Fitting a nanobody to a strand edge on a Primpol-like protein

An exposed strand edge poses a double chemical problem: its backbone amides and carbonyls need precisely placed partners, while the surrounding side chains mix greasy patches with charges. Such a site is presented here by the primase-polymerase (Primpol)-like protein from Micrococcaceae, and the binder is a nanobody. All structures and binding outcomes below are computed, and none has been tested by experiment.

Target: MANRTCERCGAGLGFKNQHARFCSVRCRVAAHRAAKRAPRFPAAMTSRRRWVRRETNKRPVTTSGRSASSTNAATWATFDDAAASTAGVGLGFVLGDGIGCFDLDHCLTDGRLEPWAADVLAEIQQPILFAEVSQSGTGVHVFVEAPEGPGAKIRDGRNIEFYSKDRYIAVTGEPFSLPR

Starting nanobody: QVQLQESGGGLVQAGGSLRLSCAASGRTISDFLIGWFRQAPGKEREFVAAINGYVSLSKYVDSVKGRFTISRDNSKNTVYLEMNSLKPEDTAVYYCGAEDLSDMIDLDIMKPDYWGQGTQVTVSS

The two are predicted to dock like this:
């Protein structure tokens, strides 16, 4: 039998039941918080002061819970301050400064891309920084390097939007593996 | 302020292929939504396909899906329409149109501000 150790601190688990992964509630909570704060976002995004909190209805708020705006930089925060805040229920990222996003909605069925969405992703020419599953679990956000410019939308049975300024994305940090 | 010049039209038998080119000058195609339209004798000009010059998003009319491919080459400032499996009903004058991109461009409703002179495509049975 292999010696069992705490996944967080390495302490022995000899007193714990066979299913235990952590030596204490403290370690379990710390591991959960660390996994939640694990770098799911690229440095290109986390290094920018373009972060907001968001409410359940996706309204953007400041780290103190006041209304935020995708066009008012005074309402944005660093990643660290936004991640540490308890305002709202999650994070948002304000697009701009060379970072844009393709927002593909209703493109996942059982975690798999619809054929039309796979085609769209294959045609993206911009360098891709990060892709994530949307909050609903049925969409994908693809963050790209792009100059600030006009948005675009398609609603022809496909659900595609692109923004590179003046818009925030309610992020999840749940990575989506793009097809090659 | 932008000039569009179509080329590549001609006579082809049904089932054949042509590639149309729309060369832009004066401004870069990355500033525009670029589209192909066609007009058969006695009919109104109809939308065929469009591509966003900034972020390669494209749209097609249903009758050409799977047969036509729109693409762009920004280094040549040119948009292409590759037409395969041509049918006699594809016979028309094909026009390139350009619409200035705005804060939000809707590819579902294209209204060109600029037009080329057109190129004739004739598909014989």
């Amino acid at each position: 039998m292999a010696n069992r150790t705490c996944e967080r601190c390495g302490a022995g688990l000899g007193f714990k039941n066979q299913h235990a992964r952590f030596c204490s509630v403290r370690c379990r909570v710390a591991a959960h918080r660390a996994a939640k704060r694990a770098p799911r976002f690229p440095a290109a995004m986390t290094s920018r002061r373009r972060w907001v909190r968001r409410e359940t209805n996706k309204r953007p708020v400041t780290t103190s819970g006041r209304s935020a705006s995708s066009t008012n930089a005074a309402t944005w925060a660093t990643f660290d301050d936004a991640a540490a805040s308890t305002a709202g229920v999650g994070l948002g990222f304000v697009l701009g400064d060379g970072i844009g996003c393709f927002d593909l909605d209703h493109c996942l069925t059982d975690g798999r891309l619809e054929p039309w969405a796979a085609d769209v992703l294959a045609e993206i020419q911009q360098p891709i920084l990060f892709a994530e599953v949307s909050q609903s679990g049925t969409g994908v956000h693809v963050f790209v390097e792009a100059p600030e410019g006009p948005g675009a939308k398609i609603r022809d049975g496909r659900n595609i939007e692109f923004y590179s300024k003046d818009r925030y994305i309610a992020v999840t940090g749940e990575p989506f593996s793009l097809p090659r | 302020q932008v000039q569009l010049q179509e080329s590549g039209g001609g006579l082809v038998q049904a089932g054949g292929s042509l590639r149309l080119s729309c060369a832009a000058s004066g401004r870069t195609i990355s500033d525009f939504l670029i589209g192909w339209f066609r007009q058969a004798p006695g009919k109104e000009r109809e939308f065929v396909a469009a591509i966003n010059g900034y972020v390669s998003l494209s749209k097609y009319v249903d009758s050409v899906k799977g047969r036509f491919t729109i693409s762009r080459d920004n280094s040549k400032n040119t948009v292409y329409l590759e037409m395969n499996s041509l049918k006699p009903e594809d016979t028309a004058v094909y026009y390139c149109g350009a619409e200035d991109l705005s804060d939000m461009i809707d590819l579902d409703i294209m209204k060109p501000d600029y037009w080329g002179q057109g190129t004739q495509v004739t598909v014989s049975s």

Numbering runs sequentially along each chain, without an antibody scheme. At the start, the binder's CDR2 rests against target F102, I160 and F162, while its CDR3 pairs backbone to backbone with target G151 and K153. Each step modifies the best design so far and is compared with it.

V55I, in CDR2, is predicted to improve binding and is kept. Isoleucine sits on target F102 and F162 as valine did, and its extra carbon plausibly fills that aromatic patch better. Nearby, binder Y54 gains hydrogen bonds to target S164 and the G149 backbone, and binder S56 settles against target Q125.

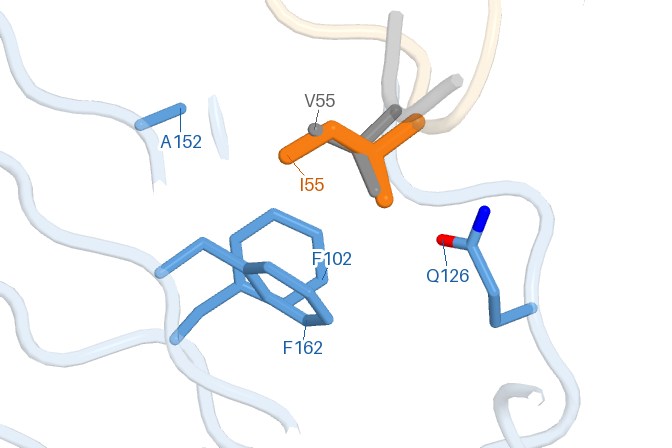
V55I beside target F102 and F162, with the old side chain gray, the new one orange and target residues blue. Dashes in these pictures mark polar contacts in a single prediction; a bond that most other predictions lack is treated as absent in the text.

Y54F+M104Y ranks about the same and is not adopted. In CDR2, F54 gives up tyrosine's hydrogen bonds but still lies against target P147, G149, P150 and F162. In CDR3, the flexible methionine reached target G151, A152, K153 and Y163, whereas the stiffer Y104 meets only K153. The two effects could be small or could cancel.

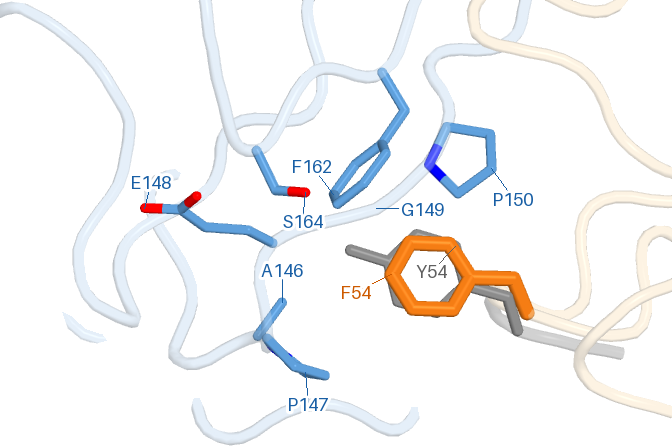
Y54F with target P147, G149, P150, F162 and S164.

Y54F+S58T is superior by the score, and both changes carry forward. F54 stays on the target's P147 to P150 loop, though here without touching F162. Also in CDR2, T58 keeps serine's hydrogen bond to target E123 and its backbone bond to R158. The contacts do not explain the gain or assign it to either change, but the hydroxyl at 54 appears dispensable.

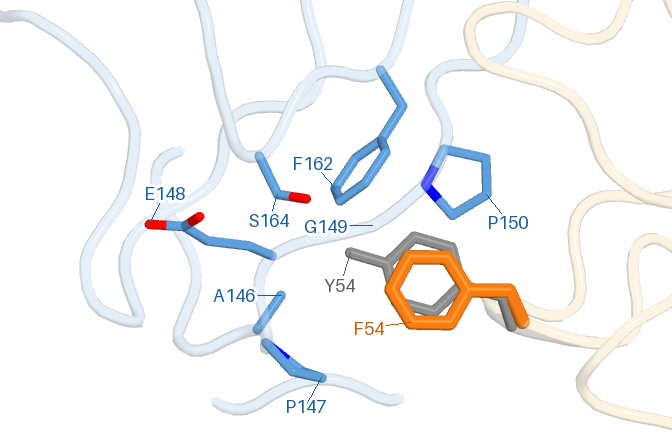
Y54F against target residues A146 to P150, F162 and S164.

N52I+D103N ranks far worse and is dropped. Position 52 in CDR2 only grazes target A152 with either side chain. In CDR3, D103 made a backbone hydrogen bond to target G151, which N103 loses, and binder F54 also slips off target P147. Since the lost bond belongs to the main chain, either change may have acted by reshaping a loop.

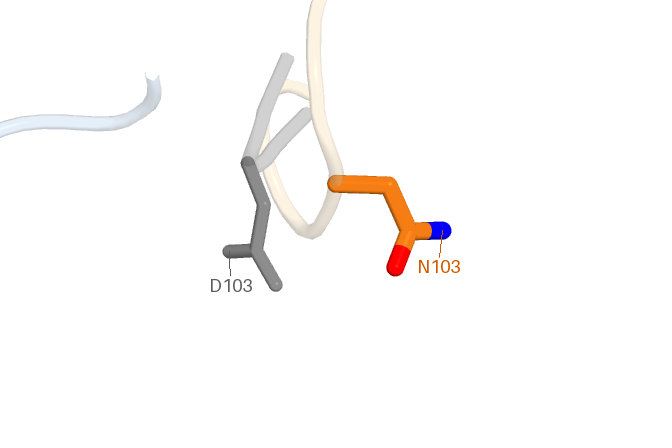
D103N, with no target residue near enough to draw.

I55L+I105A is predicted to impair binding severely and is discarded. L55 retains target F162 but loses F102. In CDR3, A105 keeps the backbone bonds to target G151 and K153 but no longer packs against A152, and binder L107 loses its backbone bond to K153. Both loops give up nonpolar contact, so the blame cannot be divided.

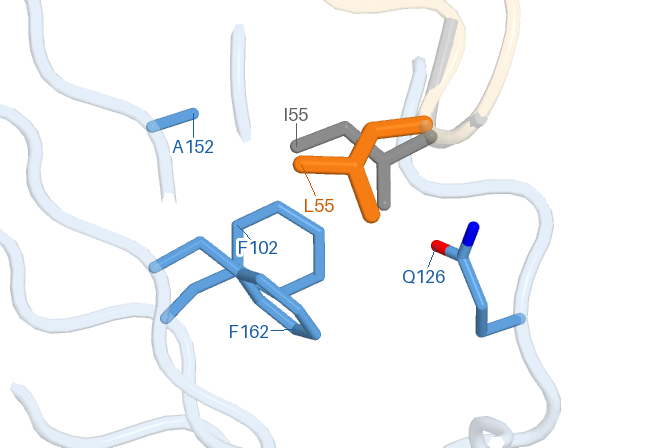
I55L near target F102 and F162.

L57A, in CDR2, is far inferior by the score, so leucine stays. It lay against target I154 and I160, whereas alanine finds no stable contact and the nanobody adopts a different pose. This suggests that the leucine is a hydrophobic anchor, too long for a methyl group to replace.

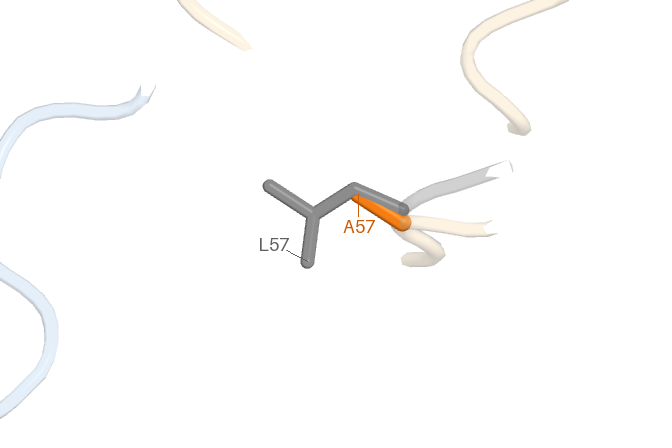
L57A with the old binder overlaid on the new pose and no target residue close enough to draw.

D108E, in CDR3, ranks worse and is set aside. Aspartate touched target I154 and R155 and hydrogen-bonded to the R155 backbone, despite the like charge of D156 nearby. Glutamate keeps that bond and adds one to the D156 backbone, but leaves I154, while binder S56 loses target Q125. The longer side chain may simply fit less snugly, even with the added bond.

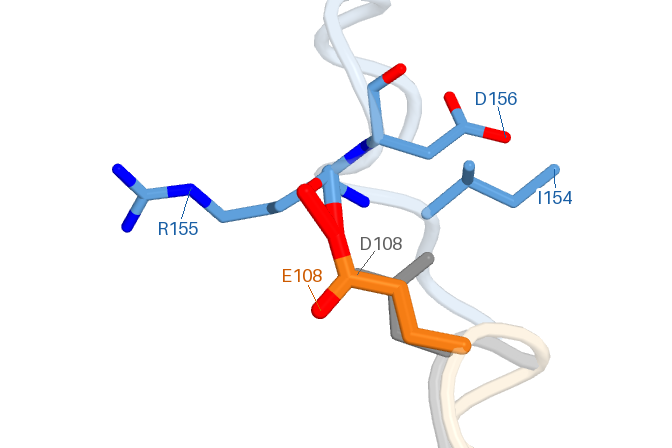
D108E alongside target I154, R155 and D156.

With L57N+L107F the design ranks far worse, and neither change is kept. The pose shifts: binder N57 leaves target I154 and I160 and merely brushes the target's own N57 and R59. In CDR3, F107 has no lasting contact, where leucine bonded to the K153 backbone and touched I154. Given the L57A result, a polar residue at 57 could account for this alone, so phenylalanine at 107 remains unjudged.

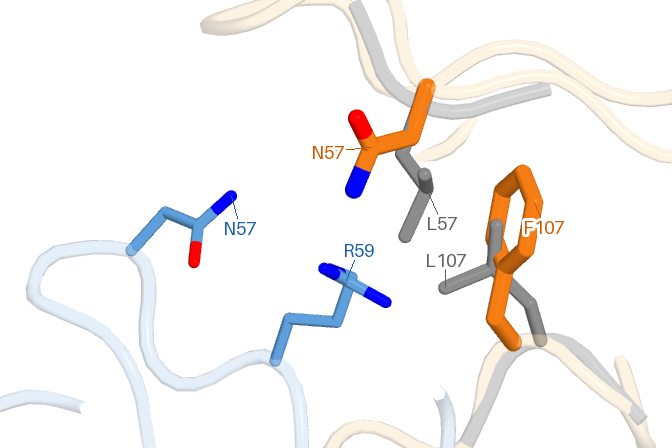
L57N+L107F near target N57 and R59, with the old binder overlaid on the new pose.

L101I+I105P, both in CDR3, is far inferior by the score and is rejected. I101 rests on target P150 just as leucine did. P105, however, loses the backbone bonds to target G151 and K153 and hardly meets A152, and binder L107 loses its bond to K153 too. Proline has no amide hydrogen and restricts the backbone, making it the likelier culprit.

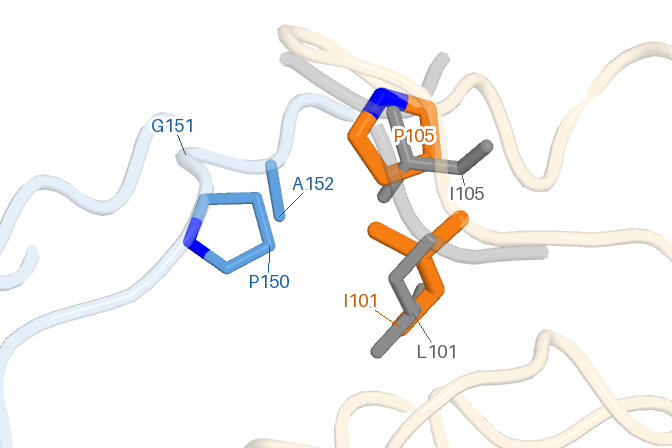
L101I+I105P with target P150, G151 and A152.

L107Y is predicted to improve binding and joins the best design so far. Tyrosine preserves the backbone bond to target K153 and the packing on I154, perhaps covering that residue better with its broad ring. Elsewhere, binder D106 gains a salt bridge to K153, and binder T58 draws against target E123, moving its backbone bond there from R158. The benefit may therefore be partly indirect.

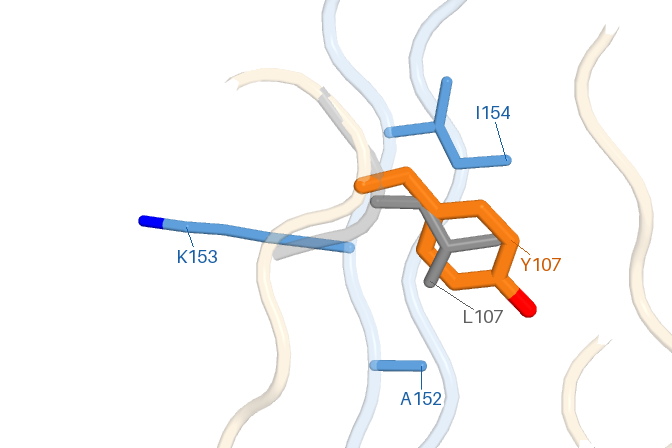
L107Y beside target A152, K153 and I154.

D106Y+D108R is predicted to impair binding greatly and is not retained. Y106 forfeits the salt bridge to target K153, and R108 loses hold of R155. Arginine might seem suited to target D156, but R155 is positive and would be expected to repel it. Binder M104 and I105 also come away from target G151, suggesting that removing these CDR3 aspartates together loosens the strand pairing.

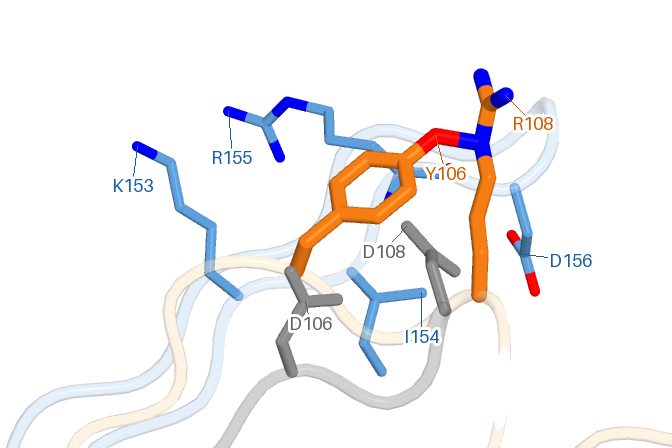
D106Y+D108R with target K153, I154, R155 and D156.

S56N, in CDR2, leaves the ranking essentially unchanged, and serine remains. Either residue lies against target Q125, and a new contact between binder K59 and target I154 brings no evident benefit. This position seems to accept either small polar side chain.

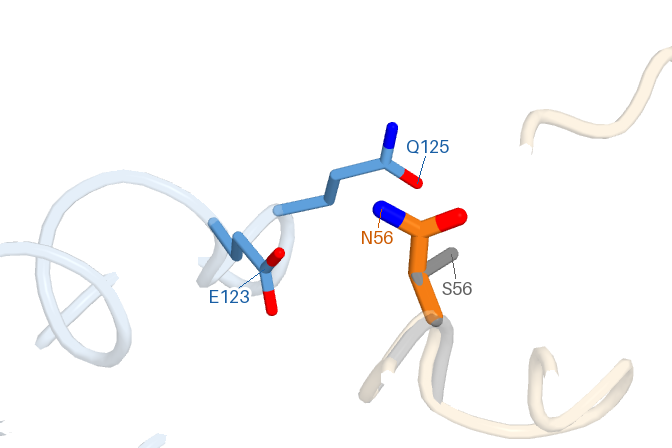
S56N near target E123 and Q125.

I105L is inferior by the score and is not taken up. Leucine keeps the backbone bond to target K153 but loses the one to G151 and the packing on A152, and binder M104 loses both G151 and A152. The two residues are isomers, so shape probably matters: isoleucine branches close to the backbone and favors an extended strand.

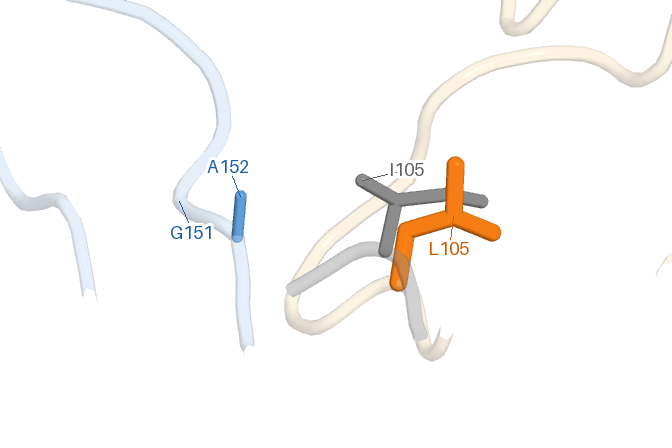
I105L next to target G151 and A152.

Y107P ranks far worse, so tyrosine is retained. Proline touches target K153 but cannot donate a backbone hydrogen bond, and the I154 packing disappears. Binder K59 also loses its salt bridge to target D156. A new one between binder D108 and target R155 does not make up for what looks like broken strand pairing.

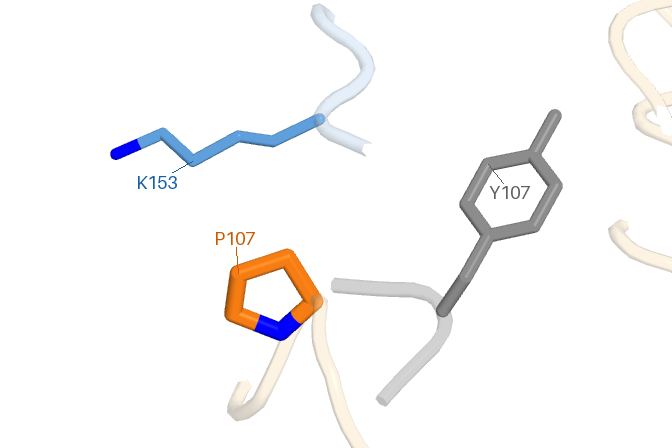
Y107P by target K153, with the old binder overlaid on the new pose.

I55W is predicted to impair binding heavily and is dropped. Tryptophan abandons target F102 and F162 and lies against target N57 in a different pose. Its indole is presumably too bulky for the space that valine and isoleucine occupy.

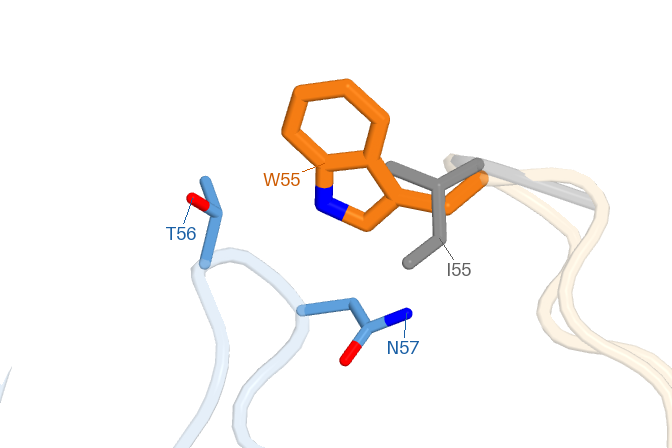
I55W near target T56 and N57, with the old binder overlaid on the new pose.

The best design overall carries Y54F+V55I+S58T+L107Y. It ranks far better than the start, and its interface is predicted with confidence.

Final nanobody: QVQLQESGGGLVQAGGSLRLSCAASGRTISDFLIGWFRQAPGKEREFVAAINGFISLTKYVDSVKGRFTISRDNSKNTVYLEMNSLKPEDTAVYYCGAEDLSDMIDYDIMKPDYWGQGTQVTVSS

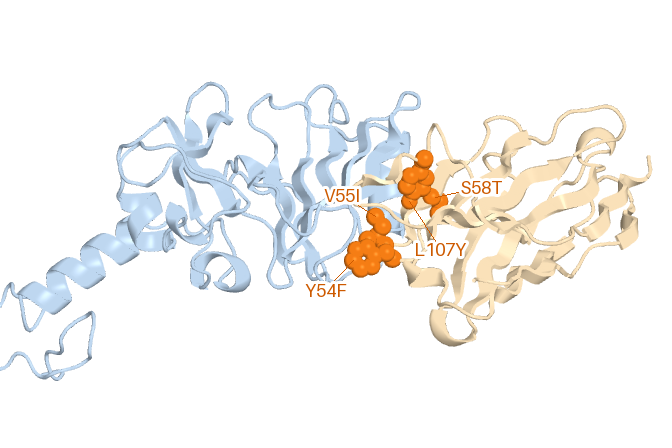
The final complex, with the target pale blue, the binder pale orange and side chains that differ from the start as orange spheres.

The predictions favor a binder that pairs with the target's strand edge and covers the hydrophobic patch beside it. In CDR3, that means backbone bonds from binder 103, 105 and 107 to target G151 and K153, with isoleucine at 105 against A152 and tyrosine at 107 against I154. L101 and M104 add nonpolar contact, while aspartates at 106 and 108 engage target K153 and R155.

In CDR2, they favor an aromatic ring at 54 on the target's P147 to P150 loop, isoleucine at 55 on F102 and F162, and leucine at 57 on I154 and I160. Around these sit a small polar residue at 56, threonine at 58 facing target E123, and lysine at 59 facing D156. The changes to avoid, by these predictions, are proline in the pairing strand, leucine at 105, tryptophan at 55, a small or polar residue at 57, and a longer side chain at 108.